# Residue replacements in a nanobody against a Bacteroidota thioredoxin

The target was thioredoxin from Bacteroidota: MQNVFSYADFSQKMEGHDRVALLIHNPENEFSRCAFRSITEALHLSQTISVFIADVSQVRDIHSVYRIENEPSLLLFVKGELVNVVEGCHESDYFKAMMDHGLSGKN

The starting nanobody, numbered sequentially like the target, was: QVQLQESGGGLVQAGGSLRLSCVASGRTDGISNMVWFRQAPGKERKFVAAIFDTTPYDAESVKGRFTISRDNAKNTVHLQMNSLKPEDTAVYYCHSFLRASRRHYWGKGTQVTVSS

Every structure and binding effect described here was predicted by computation, and none was measured.

## F52W

For F52W, the predicted outcome was a large loss of affinity. In the binder's CDR2, F52 lay against the target's helical A97, M98 and H101 and the adjoining G102. With tryptophan the complex could not be modelled reliably, perhaps because the larger ring did not fit. The starting design remained the parent sequence.

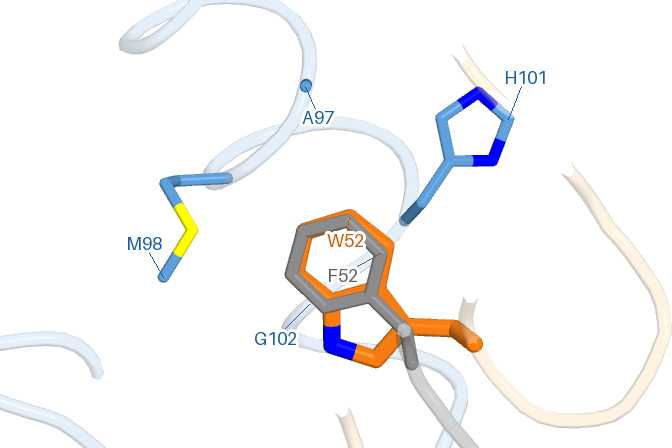
Binder replacement F52W, with the old side chain in gray, the new one in orange, and target A97, M98, H101 and G102 in blue. Dashes in these pictures mark polar contacts in a single prediction; the description keeps to bonds found in a majority of the models.

## G30D/V35G

As a variant of the parent sequence, G30D/V35G was predicted to be a much weaker binder. In CDR1, G30 had only grazed target K106 and N107, while V35 rested on target Y94. The candidate found no convincing binding mode and was dropped. Losing either glycine's flexibility or valine's hydrophobic contact could have been responsible.

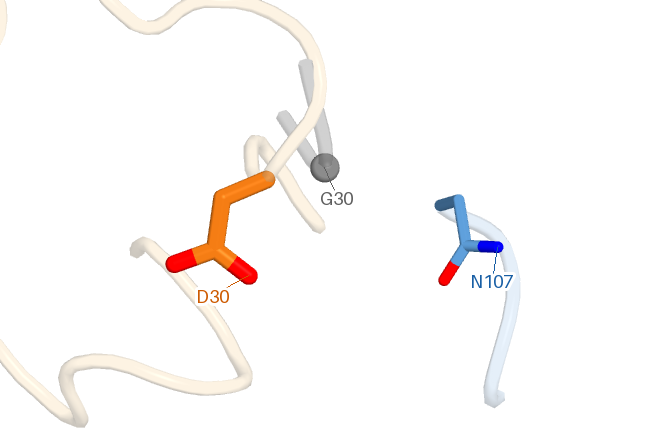
G30D near target N107, with the variant superimposed on the earlier design's pose.

## F97Y

In silico, F97Y raised affinity for the target. Both rings at this CDR3 position lay along the target strand at V83, N84 and V85, while binder R99 lost its hydrogen bond to the backbone of target G105. Tyrosine preserved the aromatic face and added a hydroxyl, but the contacts did not explain the gain. This candidate became the parent sequence.

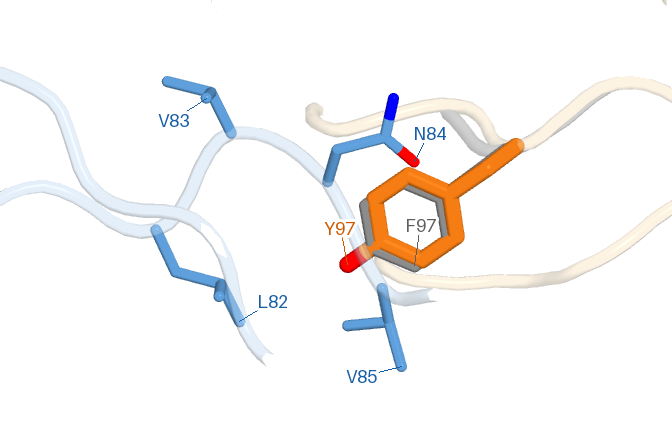
F97Y beside target L82, V83, N84 and V85.

## N33I

When it came to N33I, predicted binding got much worse. N33 in CDR1 had skimmed target N84, G102 and S104. Isoleucine settled against G102, but binder H104 lost contact with target V85. A branched hydrophobic side chain may have disturbed the fit of CDR3, and it was not kept.

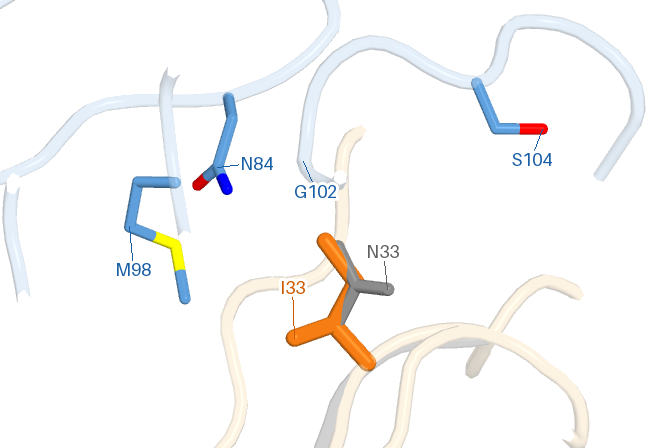
N33I among target N84, M98, G102 and S104.

## D53L/Y97E

Given D53L/Y97E, binding was expected to be greatly diminished. Leucine removed the CDR2 carboxylate that had formed a salt bridge with target K106, and glutamate put a charge where Y97 had covered target V83, N84 and V85. Either could explain why no dependable complex emerged, and neither was carried forward.

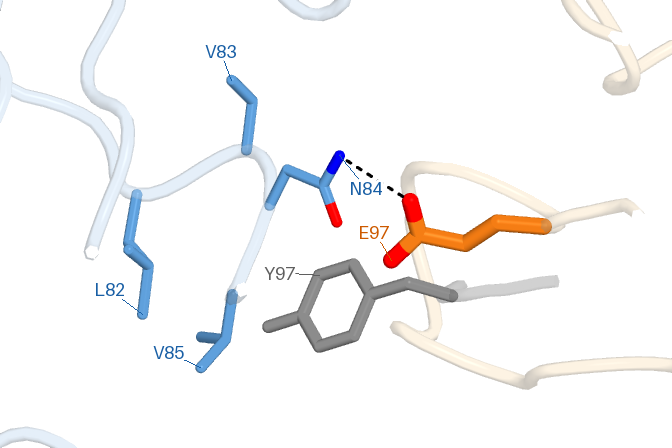
Y97E alongside target L82, V83, N84 and V85.

## Y97K

When introduced into this binder, Y97K severely impaired predicted binding. The candidate could not be placed on the target with confidence, even with binder D53 intact. A flexible, charged lysine was probably a poor substitute for a ring lying across target V83, N84 and V85, so Y97 stayed.

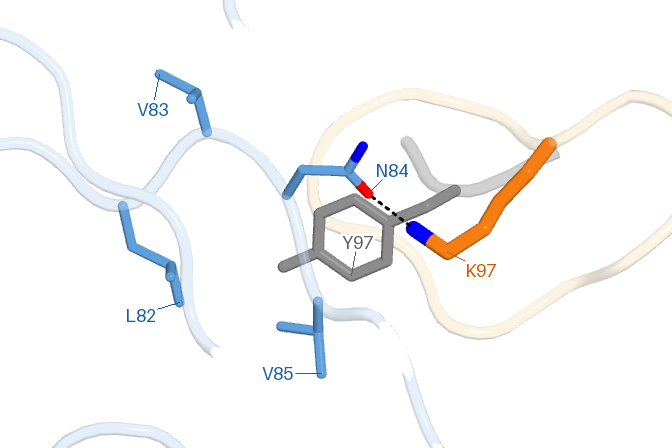
Y97K with target residues L82 through V85.

## F52W in the Y97 background

For F52W in the parent sequence carrying Y97, the prediction was again a large loss of affinity. This time the complex could be examined: tryptophan retained target H101 and G102 but gave up A97 and M98. Binder V35 also came off target Y94, and binder H104 exchanged its contact with target E87 for a hydrogen bond to the V85 backbone. The bulkier ring seemed to unseat the binder from the helix, and F52 was retained.

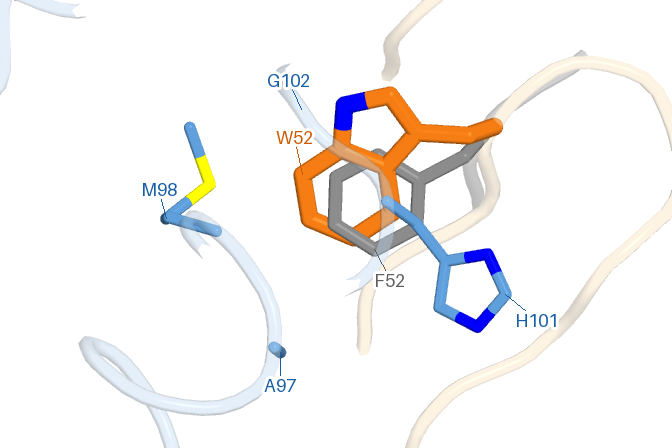
F52W next to target A97, M98, H101 and G102.

## H104Q

The H104Q variant was computed to be a stronger binder than the parent sequence. Histidine in CDR3 had leaned on target V85 and E87. Glutamine kept the E87 contact and hydrogen-bonded to the V85 backbone, while binder R99 regained its bond to target G105. A flexible, neutral amide plausibly suited the strand's exposed backbone. The parent sequence now carried F97Y/H104Q.

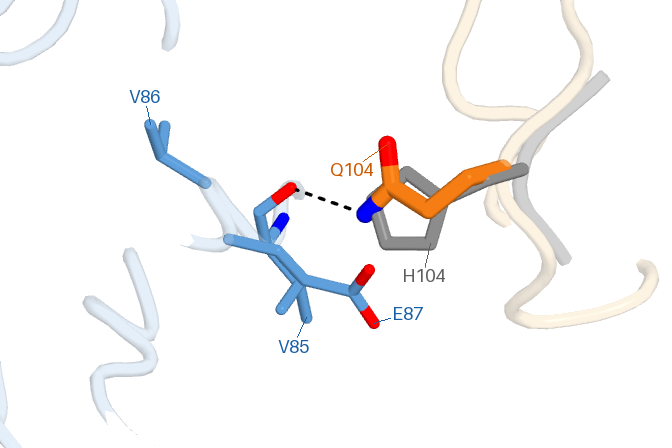
H104Q beside target V85, V86 and E87.

## F52M/R99L

In silico, F52M/R99L lowered affinity sharply. Methionine still reached target A97, M98 and H101, but not G102. In CDR3, leucine lay on target L82, V83 and N84, without arginine's salt bridge to E81 or hydrogen bond to G105.

The whole binder shifted. Its F47 backbone and D53 gained hydrogen bonds to target E91 and H101, respectively, but its K46 salt bridge to E91 became a simple contact, and Y97 left target V83 and N84. The loss could not be assigned to one replacement, and both were discarded.

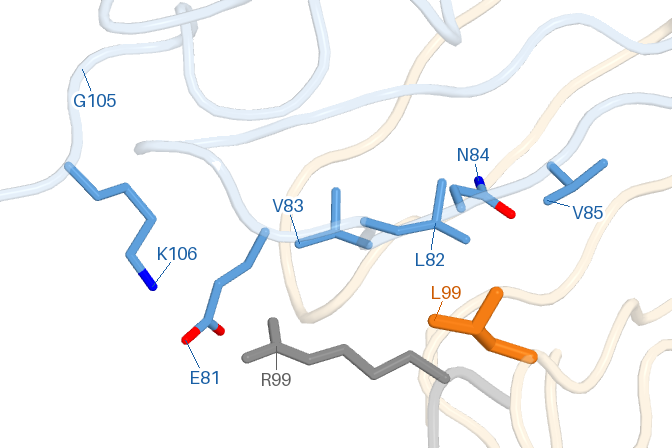
R99L with target E81 through V85, G105 and K106.

## N33P/L98S

With N33P/L98S, modelled binding got worse. Of the faint contacts made by binder N33, proline kept only target N84. Position 98 in CDR3 had no lasting contact as either leucine or serine, and binder R99 lost its bond to target G105. Either replacement might have altered loop shape, and the parent sequence stood.

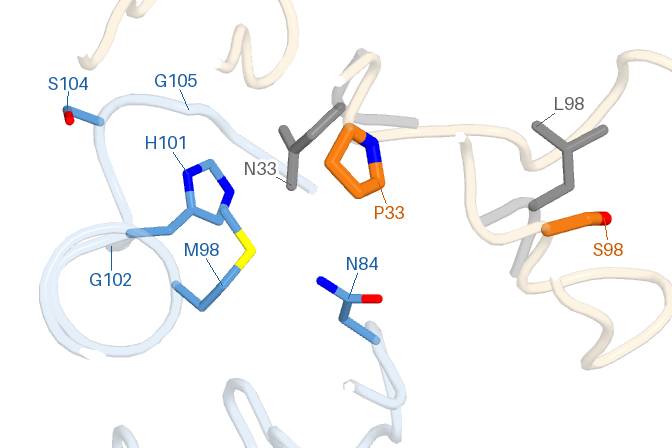
N33P/L98S with target N84, M98, H101, G102, S104 and G105.

## R102M

Given R102M, the model expected essentially unaltered binding. This CDR3 arginine had hydrogen-bonded to the backbone of target V65 and touched R67 and L82, whereas methionine lay against Y66 and R67. Either the new packing compensated or the old contacts mattered little. The parent sequence kept R102.

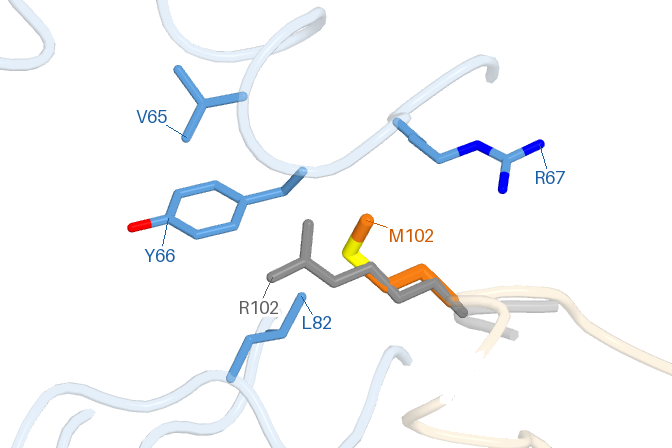
R102M among target V65, Y66, R67 and L82.

## Y57I/A100L

Introduced together, Y57I/A100L improved predicted binding. Isoleucine in CDR2 met target A97 and H101, as tyrosine had. Position 100 in CDR3 made no persistent contact before or after, and binder R99 lost its bond to target G105. A compact aliphatic group may have suited the helix, but the contacts neither explained the gain nor showed which replacement supplied it. Both entered the parent sequence.

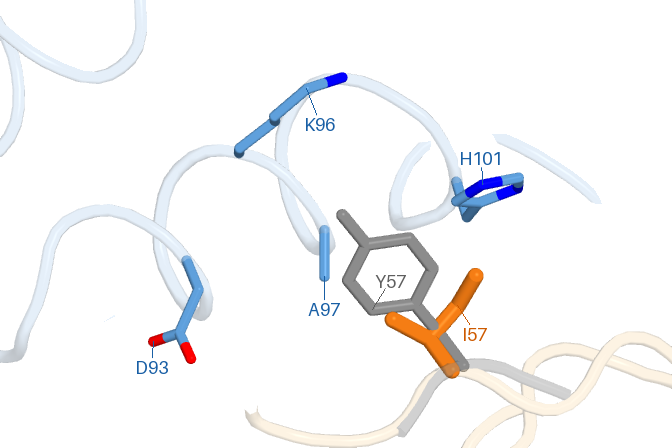
Y57I near target D93, K96, A97 and H101.

## Q104R

For Q104R, the computed outcome was a large loss of affinity. Arginine stayed against target E87 and formed a salt bridge with it, but gave up glutamine's hydrogen bond to the V85 backbone. Surface charge pairs often yield little once desolvation is paid for, and this one apparently could not make up for the amide's fit. Q104 stayed.

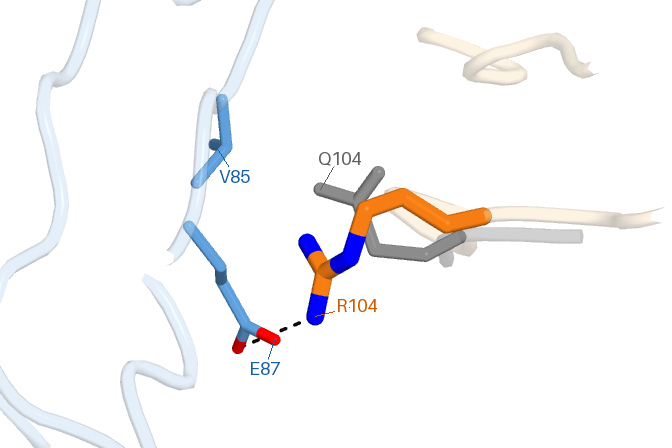
Q104R beside target V85 and E87.

## Y97M

Compared with the parent sequence, Y97M was a far weaker binder in the predictions and was set aside. With the ring gone from target V83, N84 and V85, no reliable binding mode remained. Since uncharged methionine fared badly as lysine had, this surface probably needed a flat aromatic shape as well as hydrophobicity.

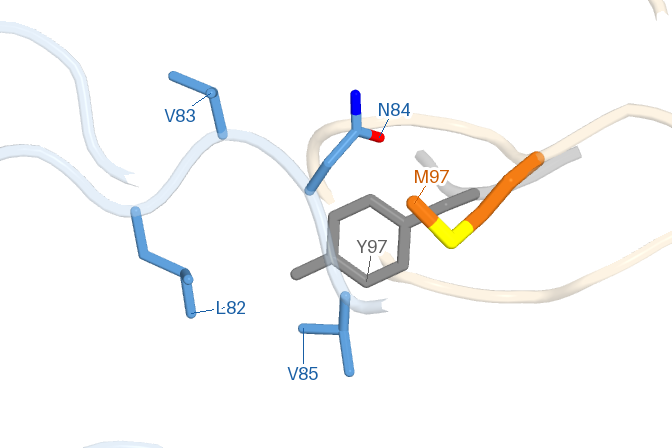
Y97M alongside target L82, V83, N84 and V85.

## F52I

In silico, F52I reduced affinity substantially. Isoleucine held on to target M98, H101 and G102 but missed A97. In the binder's framework, F47 and the E60 backbone both lost their hold on target D93. The branched side chain may have changed how the binder sat along the helix, and it was rejected.

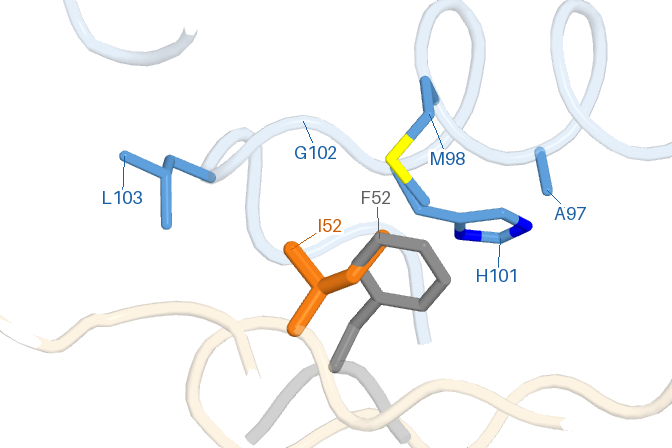
F52I with target A97, M98, H101, G102 and L103.

## N33P

As for N33P alone, predicted binding got worse. Asparagine had brushed target N84 and M98, and proline made firmer contact with M98. Its constrained backbone, or the loss of the polar amide, may have outweighed that packing. Proline was thus unfavorable without L98S too, and N33 was retained.

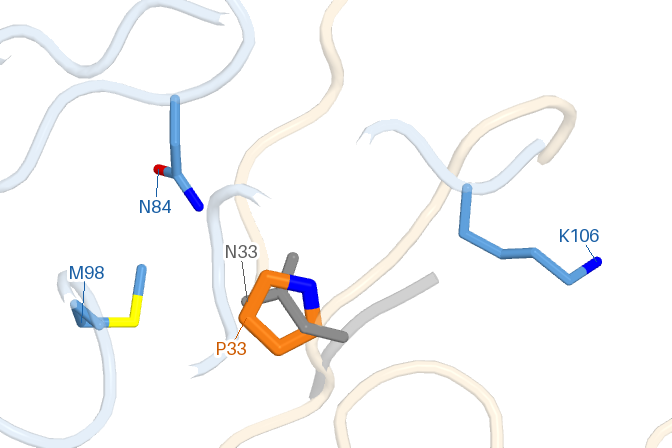
N33P near target N84, M98 and K106.

## A59Y

Given A59Y, binding was expected to fall steeply. This CDR2 alanine had scarcely reached target D93. Tyrosine pressed against D93 and hydrogen-bonded to target E91, but binder I57 lost target A97, and the binder's E60 backbone lost its bond to D93. The added bulk seemed to displace more useful contacts, so A59 stayed.

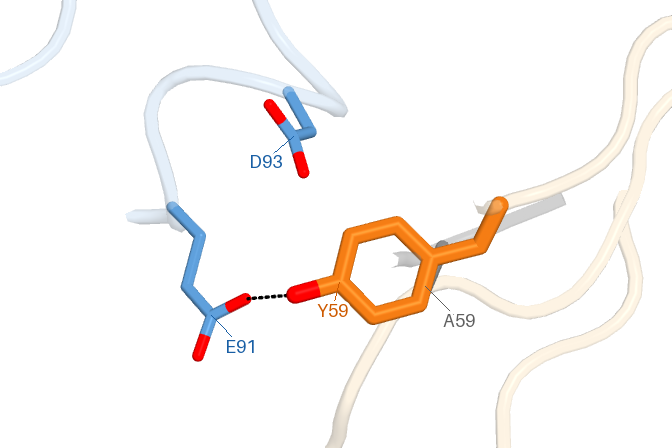
A59Y beside target E91 and D93.

## F52V

When placed in this binder, F52V badly impaired modelled binding. Phenylalanine had spanned target A97, M98, H101 and G102, whereas valine reached only H101. It was presumably too short to cover the patch, and the parent sequence was unchanged.

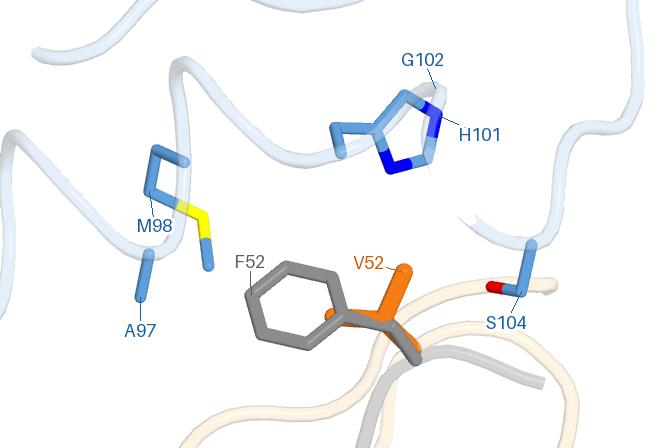
F52V with target A97, M98, H101, G102 and S104.

## S32T

For S32T, the prediction was no appreciable change in affinity. Serine in CDR1 had lightly touched target G105, and threonine rested against K106. Contact with this C-terminal stretch of the target apparently added little, and the replacement was not adopted.

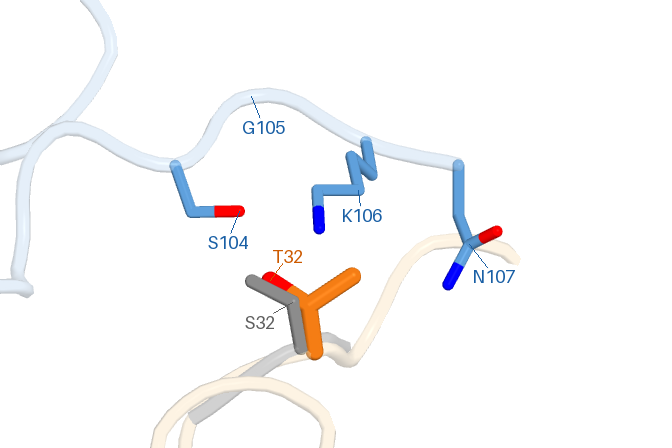
S32T near target S104, G105, K106 and N107.

## The design carrying Y57I/F97Y/A100L/H104Q

The best design overall was the candidate that added Y57I/A100L to F97Y/H104Q. Its interface was modelled with confidence, and it was predicted to bind far better than the starting nanobody.

Its sequence was: QVQLQESGGGLVQAGGSLRLSCVASGRTDGISNMVWFRQAPGKERKFVAAIFDTTPIDAESVKGRFTISRDNAKNTVHLQMNSLKPEDTAVYYCHSYLRLSRRQYWGKGTQVTVSS

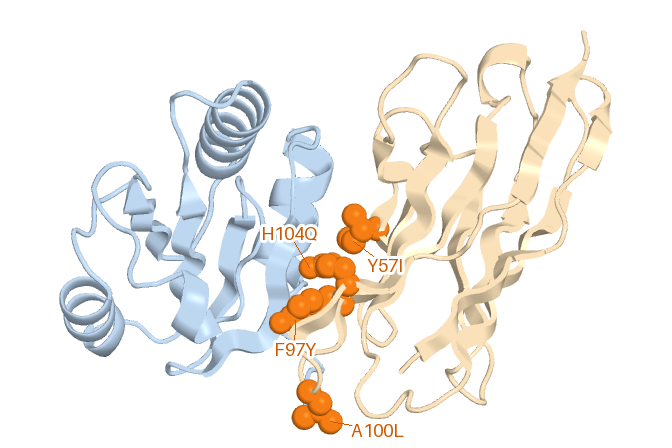
The whole final complex, with the target in pale blue, the binder in pale orange, and the side chains that differ from the start as orange spheres.

## What this target wanted from a binder

The predictions favored close hydrophobic coverage of the target helix from D93 to H101. Binder F52 spanned target A97, M98, H101 and G102, and neither the larger tryptophan nor the smaller isoleucine or valine could stand in for it. Binder I57, adopted together with L100, shared A97 and H101. Binder V35, F37 and F47 gathered around target Y94, flanked by a salt bridge from binder K46 to target E91 and a hydrogen bond from the binder's E60 backbone to target D93.

Along the target strand from V83 to E87, the predictions favored an aromatic ring at binder position 97, with tyrosine ahead of phenylalanine, and a neutral glutamine at 104 that reached the V85 backbone. Binder positions 32 and 102 each tolerated the replacement tried, and the bond from binder R99 to target G105 appeared dispensable.

The predictions argued against lysine or methionine at binder position 97, arginine at 104, isoleucine or proline at 33, and bulky tyrosine at 59. A new salt bridge or hydrogen bond was no guarantee of better predicted binding, particularly when it came at the expense of existing contacts on the helix or the strand.